# Swaps in a minibinder against a PAAR motif-containing protein

Target, a PAAR motif-containing protein from Andreprevotia lacus DSM 23236 (possibly one domain of it): MGARHIACVGDLTTTGGVVLPHGANTTLLFGRRTAIIGGMATCLACKGVGTIAKSGGARRLIGDGKEVALHDDIVQCACPSPPKVIAGQHDSSYTDQA

Starting minibinder, 82 residues: MILDFLNIARNEIEVIIRDDKGRELMEVTKYYDEKKGKLKQNLMAKVPEIPDFNRVMMVAADTAREMFKKGGSGLSHRYILN

Predicted starting complex, target first:
């Protein structure tokens, strides 16, 4: 399993959505707050909000009790094909050791 | 918490984060991209959660930055985080 860039609050999705701020006390990576599994992102295609869920490797770094979201994780919204989170920073990555 | 730093190449430092008993919790590889003048990193956690994560990452970044300024290969350093 290769390295994947860590997603952050404010990142975009493949349907033009935005990862929303969450109330969890999360890791800062060079000044950016990490996105979390179970956090929310908007979706311009379905005009709603969805929940970020894991895609690909399931083992995740946990900060403050919440798993970190990664590039290409999905947004569970009303879209028949879930949008994907696009990591906007390319300086921090995570390798799933499995 | 124990942070062990090893300068494995001129622009690459391996950071091993350990608990007080020496058990490896996470590996962080720090890279300095000279072309972009940017510090990069890859995280590989060995356990689900890292205690005091933000403080650990801040110390790791600060220490690695100073080690990169000195430019030694094969150097090692141990930082004890209380």

The site combines a target strand, Ser92 to Tyr94 and on to Thr95, with loops that include Thr26 to Phe30 and Arg59 to Gly65. The binder's fourth strand pairs with that strand through backbone hydrogen bonds, while its following loop and helix meet the target loops. All structures and effects here come from computation, not from experiment.

Each candidate is built on, and compared with, the parent: the best design so far.

## N54W

In our computational screen, N54W is predicted to weaken binding. In the parent's helix, Asn54 hydrogen-bonds to the backbone of target Thr26 and Leu28 and rests against Thr27. Tryptophan loses these contacts and only grazes target Leu29 and Asp64, while binder Leu39 and Gln41 come off target Phe30. A small amide seems to suit this backbone better than a bulky ring.

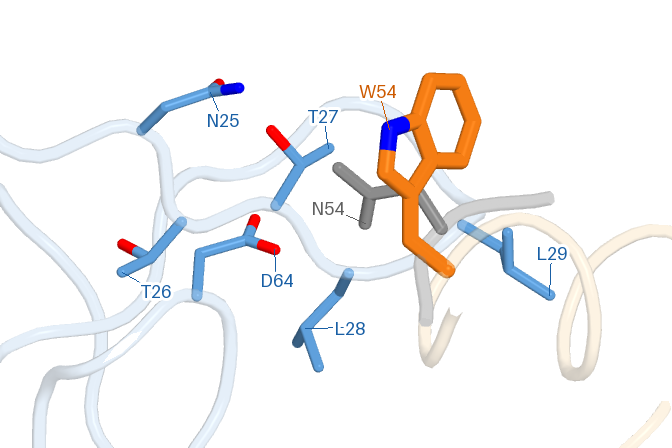
N54W near target Asn25 to Leu29 and Asp64, with the old side chain gray, the new one orange and target residues blue. The close-ups each come from a single predicted structure, whose polar contacts are dashed; a bond that most other predictions lack is treated as absent in the text.

## E49W

According to the structural model, E49W increases binding. Both side chains at this loop position lie against target Ile62, and the indole may offer it more nonpolar surface. Binder Phe53 also gains contact with target Leu29. This candidate becomes the parent.

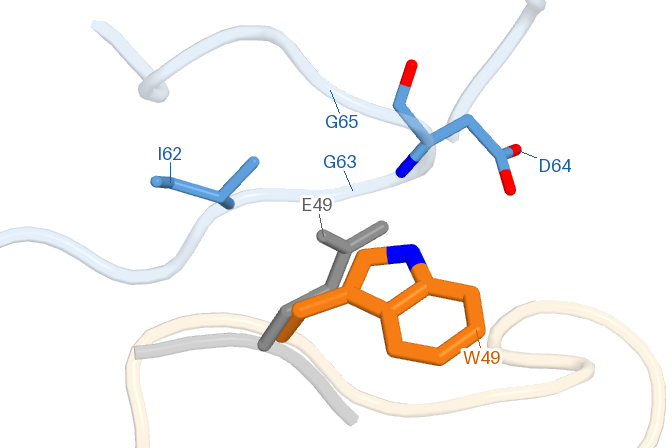
E49W beside target Ile62 to Gly65.

## A9S

A9S in the binder weakens predicted binding. Neither alanine nor serine at this first-strand position holds a steady contact with the target, so the interface offers no explanation.

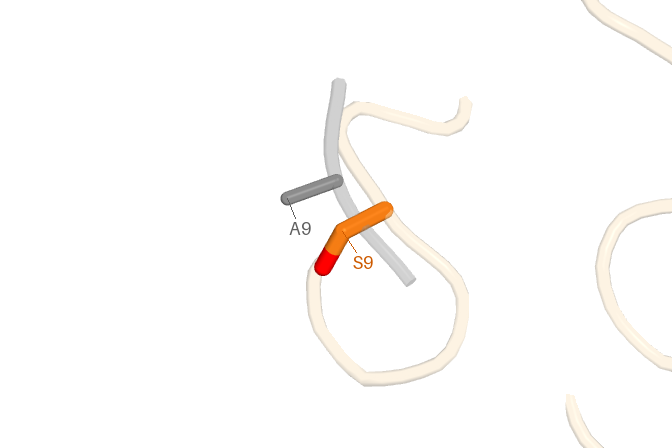
A9S, with no target residue close enough to draw.

## I8K

In the I8K variant, modelled binding is weaker than in the parent. This neighboring position also lacks steady target contacts before and after. A charge replacing a hydrophobic side chain might disturb the binder's own fold, but that is conjecture.

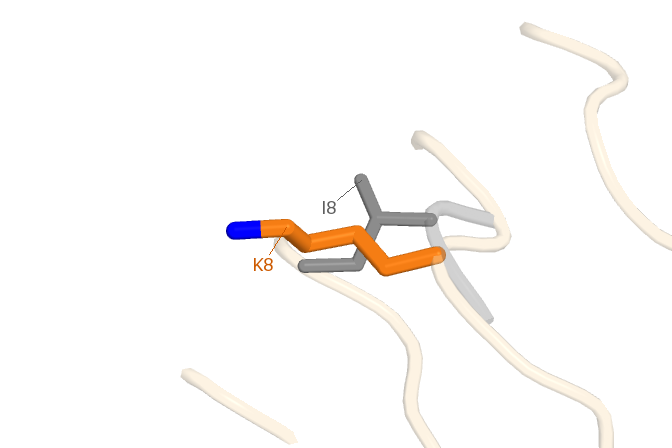
I8K, with no target residue in drawing range.

## K40V+A45I+P48A+I50V

Following K40V+A45I+P48A+I50V, the complex is predicted to be far less stable. In the parent, strand residues Lys40 and Ala45 touch target Asp91 and Tyr94, respectively. In the binder's loop, Pro48 shares a backbone hydrogen bond with target Ile62, and Ile50 leans on target Leu61. The candidate cannot be placed reliably on the target, so its contacts are unknown and no single swap can be blamed.

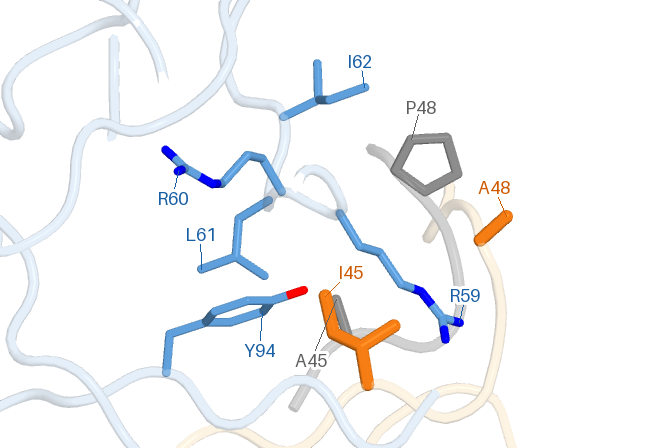
A45I and P48A near target Arg59 to Ile62 and Tyr94.

## K30Y+W49E+M58R+Y79E

Consider K30Y+W49E+M58R+Y79E: it helps predicted binding. On the binder's third strand, Tyr30 reaches target Phe30, where lysine has no steady contact. Position 49 returns to glutamate and still touches target Ile62. Helix position 58 and fifth-strand position 79 make no lasting target contact in either form.

The new aromatic pairing is a plausible source of the gain, though no candidate isolates it. All four swaps carry forward into the new parent.

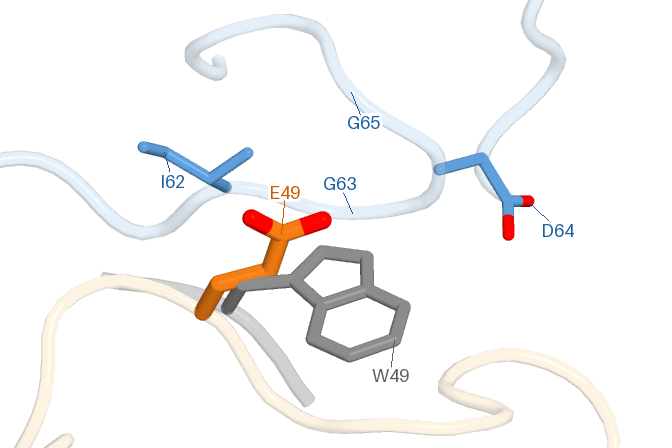
W49E beside target Ile62 to Gly65.

## G71K

The screen predicts that G71K leaves binding about unchanged. Neither residue at this binder loop position engages the target, so the added charge has no evident partner there. The parent keeps Gly71.

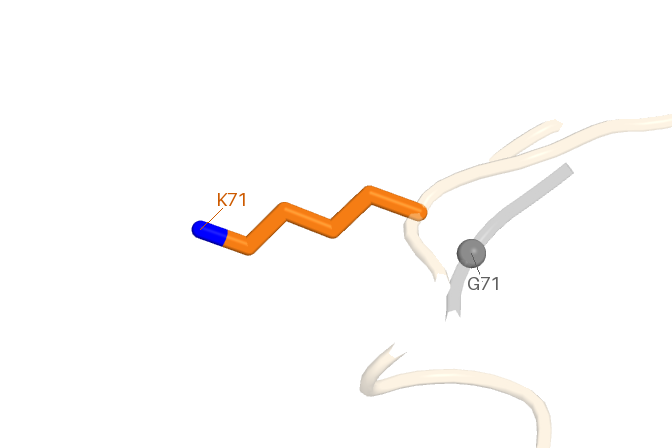
G71K, with no target residue near enough to show.

## H77K

In the model, H77K leaves binding essentially unaffected. This fifth-strand position stays out of steady contact with the target. Elsewhere, binder Asn54 picks up contact with target Thr27 without apparent benefit, and the swap is not kept.

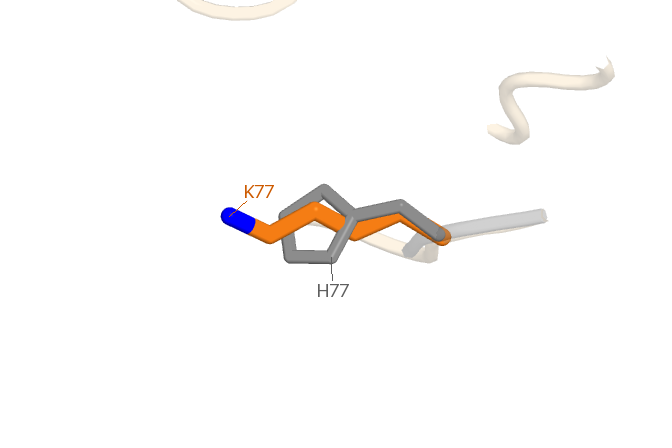
H77K, with no target residue close enough to appear.

## A45D

A45D in the binder leaves predicted binding about as it is. Ala45, at the end of the fourth strand, only brushes target Leu61 and Tyr94. Aspartate packs against both, hydrogen-bonds to Tyr94, and makes a salt bridge and a backbone hydrogen bond with target Arg59.

However, the backbone bond between binder Pro48 and target Ile62 disappears. That loss, or the cost of stripping water from a carboxylate, may cancel the gains. Ala45 stays.

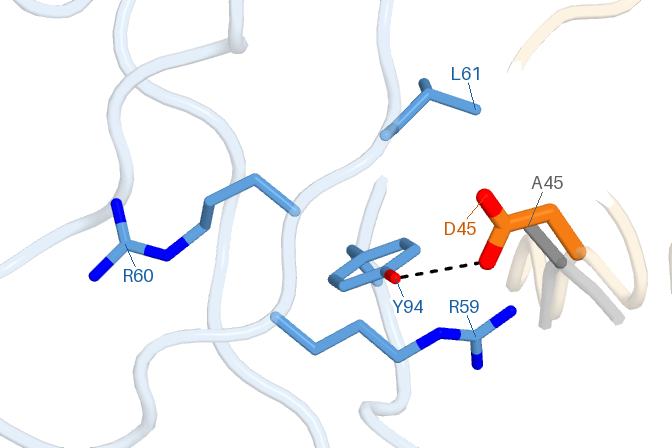
A45D among target Arg59, Arg60, Leu61 and Tyr94.

## L39E

In the L39E variant, computed binding is far weaker than in the parent. This fourth-strand position still touches target Phe30, but a carboxylate is probably a poor substitute for leucine against a nonpolar ring. The helix contacts also shift: binder Phe53 loses target Leu29, and binder Asn54 trades target Leu28 for Asn25 and Thr27.

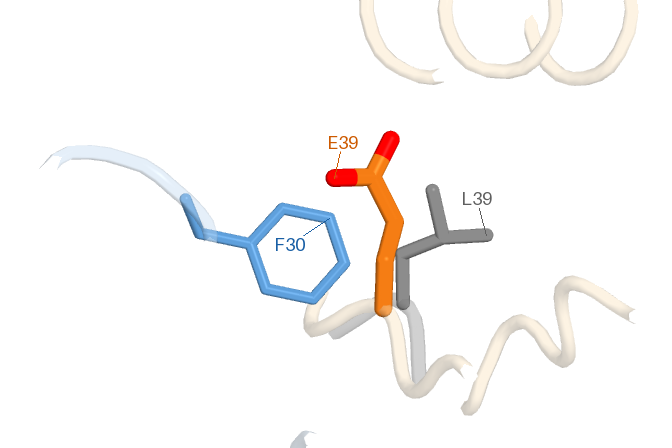
L39E beside target Phe30.

## Y30L+P48A+F53Y+A61K

Following Y30L+P48A+F53Y+A61K, the modelled complex is far less stable. Binder Leu30 loses the tyrosine's contact with target Phe30, while Lys61 in the helix meets that ring, which alanine only skims. Binder Phe53 touches target Thr27, Leu29, Leu61 and Gly63, but tyrosine keeps only Thr27 and Leu61. Binder Ala48 retains the backbone bond to target Ile62 and adds packing there. Poorer aromatic packing may explain the drop, though the swaps cannot be separated.

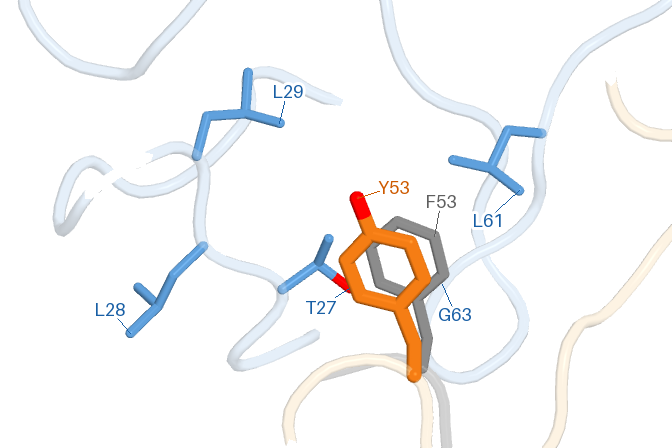
F53Y among target Thr27 to Leu29, Leu61 and Gly63.

## N42H+M44F+A45M+P48M

Take N42H+M44F+A45M+P48M: it hurts predicted binding. Binder His42 keeps the asparagine's hydrogen bonds to target Ser93 and Thr95 and adds packing along that strand and on Ala3. Phe44, like methionine, lies against target Thr95 and Gln97. Met45 settles onto target Leu61 and Tyr94 and forms backbone bonds with Thr95 and Gln97, while Met48 keeps the bond to target Ile62 and adds packing. These richer contacts do not explain the loss.

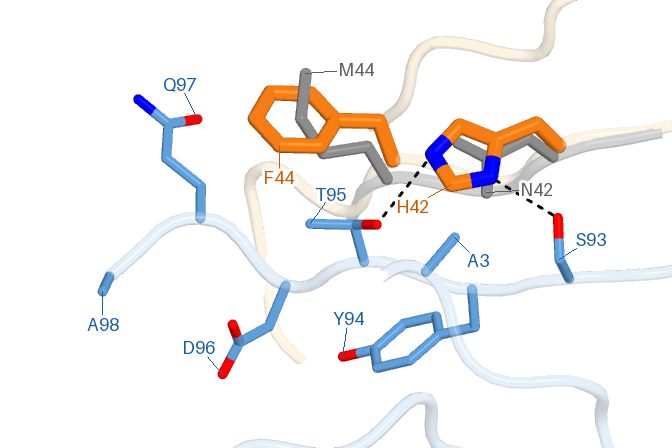
N42H and M44F near target Ala3 and Ser93 to Ala98.

## K38R+L39I+A45V+F53S

In our screen, K38R+L39I+A45V+F53S is predicted to weaken binding. On the binder's fourth strand, Arg38 preserves the salt bridge to target Asp91, Ile39 stays on target Phe30, and Val45 meets target Leu61 and Tyr94 more fully. Ser53 exchanges the phenylalanine's broad packing for a hydrogen bond to target Thr27. That is the likeliest cost, although it is not tested alone.

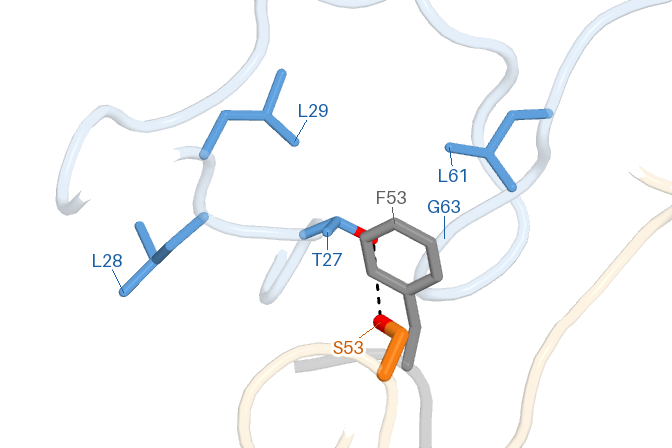
F53S among target Thr27 to Leu29, Leu61 and Gly63.

## M26F+M44Q+K46E+E49K

According to the model, M26F+M44Q+K46E+E49K greatly decreases binding. Phe26, on the binder's third strand, makes firmer contact with target Leu61. However, Gln44 loses target Gln97, Lys49 leaves target Ile62, and Asn54 no longer packs against target Leu28. Glu46, like the lysine it replaces, hardly reaches target Arg59, and no salt bridge forms. The scattered packing losses may add up.

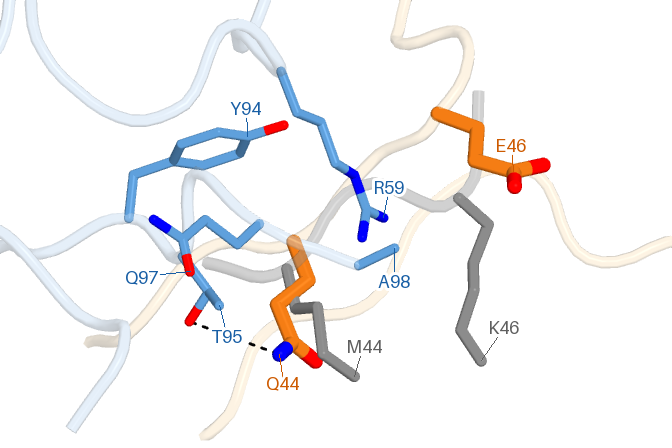
M44Q and K46E near target Arg59, Tyr94, Thr95 and Gln97.

## N42D+A45P+E49R+D52E

N42D+A45P+E49R+D52E in the binder weakens expected binding. Asp42 keeps the hydrogen bonds to target Ser93 and Thr95, Pro45 rests on target Leu61 and Tyr94, and Arg49 stays against target Ile62. Loop residue Glu52 grazes target Asp64, which gains a backbone hydrogen bond with binder Phe53. The contacts show no clear cause, though proline in a strand or neighboring negative charges could contribute.

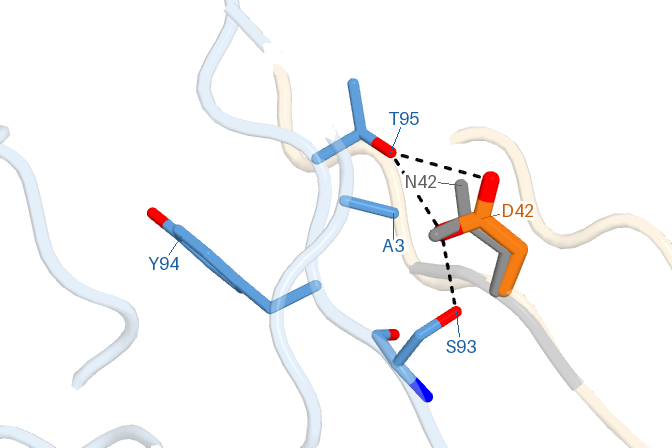
N42D beside target Ala3 and Ser93 to Thr95.

## K38D+N42F+F53D+N54D

In the K38D+N42F+F53D+N54D variant, predicted binding is far weaker than in the parent. Asp38 loses the salt bridge to target Asp91, although binder Lys36 takes it over. Phe42 touches target Ser93 but cannot make the asparagine's hydrogen bonds. Asp53 replaces aromatic packing with a hydrogen bond to target Thr27, and Asp54 holds target Leu28 but loses Thr26. Several of these losses probably contribute.

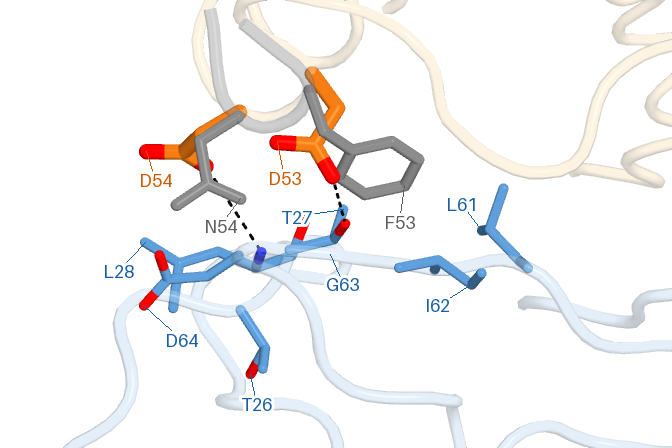
F53D and N54D near target Thr26 to Leu28 and Leu61 to Asp64.

## N54L

Following N54L, the computed complex is far less stable. Leucine lies against target Thr27 and Leu28, but the hydrogen bonds to the target backbone vanish, and binder Phe53 loses target Leu29. Since leucine is close to asparagine in size, this result and N54W together suggest that hydrogen bonding matters here, beyond simple fit.

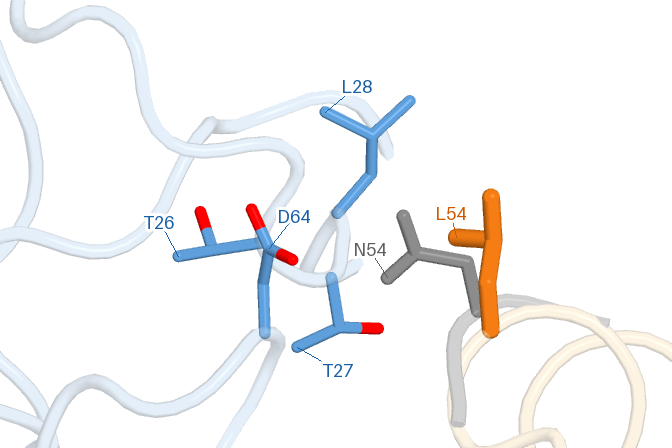
N54L beside target Thr26 to Leu28 and Asp64.

## E49Q

Consider E49Q: it makes no appreciable difference to predicted binding. Glutamine touches target Ile62 as glutamate does, suggesting that the negative charge is dispensable. The parent keeps Glu49.

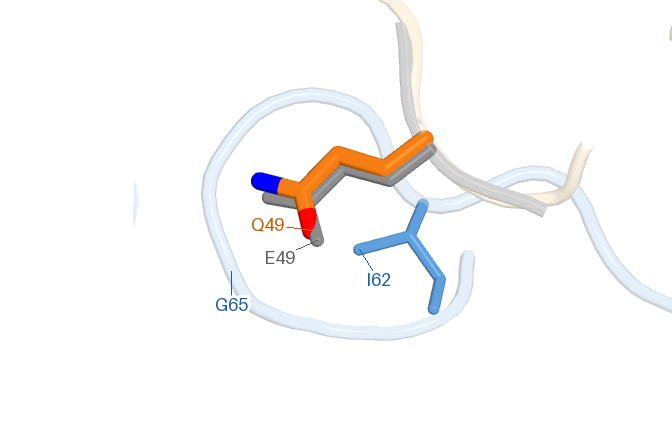
E49Q near target Ile62 and Gly65.

## The resulting design and the target's preferences

The best design overall is the K30Y+W49E+M58R+Y79E candidate, predicted to bind far better than the start. Because W49E reverses the earlier swap, its net change is K30Y+M58R+Y79E.

Final sequence: MILDFLNIARNEIEVIIRDDKGRELMEVTYYYDEKKGKLKQNLMAKVPEIPDFNRVMRVAADTAREMFKKGGSGLSHREILN

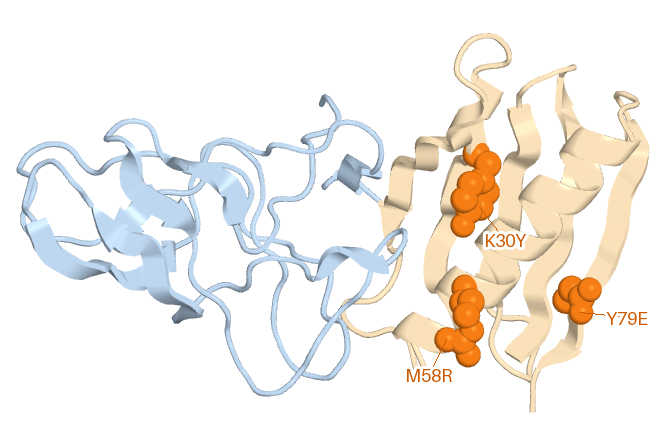
The whole final complex, with the target pale blue, the binder pale orange and side chains that differ from the start as orange spheres.

The predictions favor a binder strand that pairs through the Gln41 and Leu43 backbone with target Asp91, Ser93 and Thr95. Along it, the best design places positive Lys38 by target Asp91, hydrogen-bonding Asn42 by Ser93 and Thr95, and Met44 against Thr95 and Gln97.

Single swaps most clearly support a hydrophobic Leu39 against target Phe30 and the Asn54 amide against the backbone of target Thr26 and Leu28. Combined swaps suggest, less firmly, an aromatic Tyr30 on target Phe30 and Phe53 bridging the target loops. Binder position 49 accepts glutamate or glutamine against target Ile62, and tryptophan improves on glutamate in the starting design.

The predictions argue against a carboxylate at binder position 39, hydrophobic replacements at 54 and probably small polar residues at 53. They also disfavor I8K and A9S, despite neither making steady target contact, and they show that extra contacts around binder position 45 need not improve modelled binding.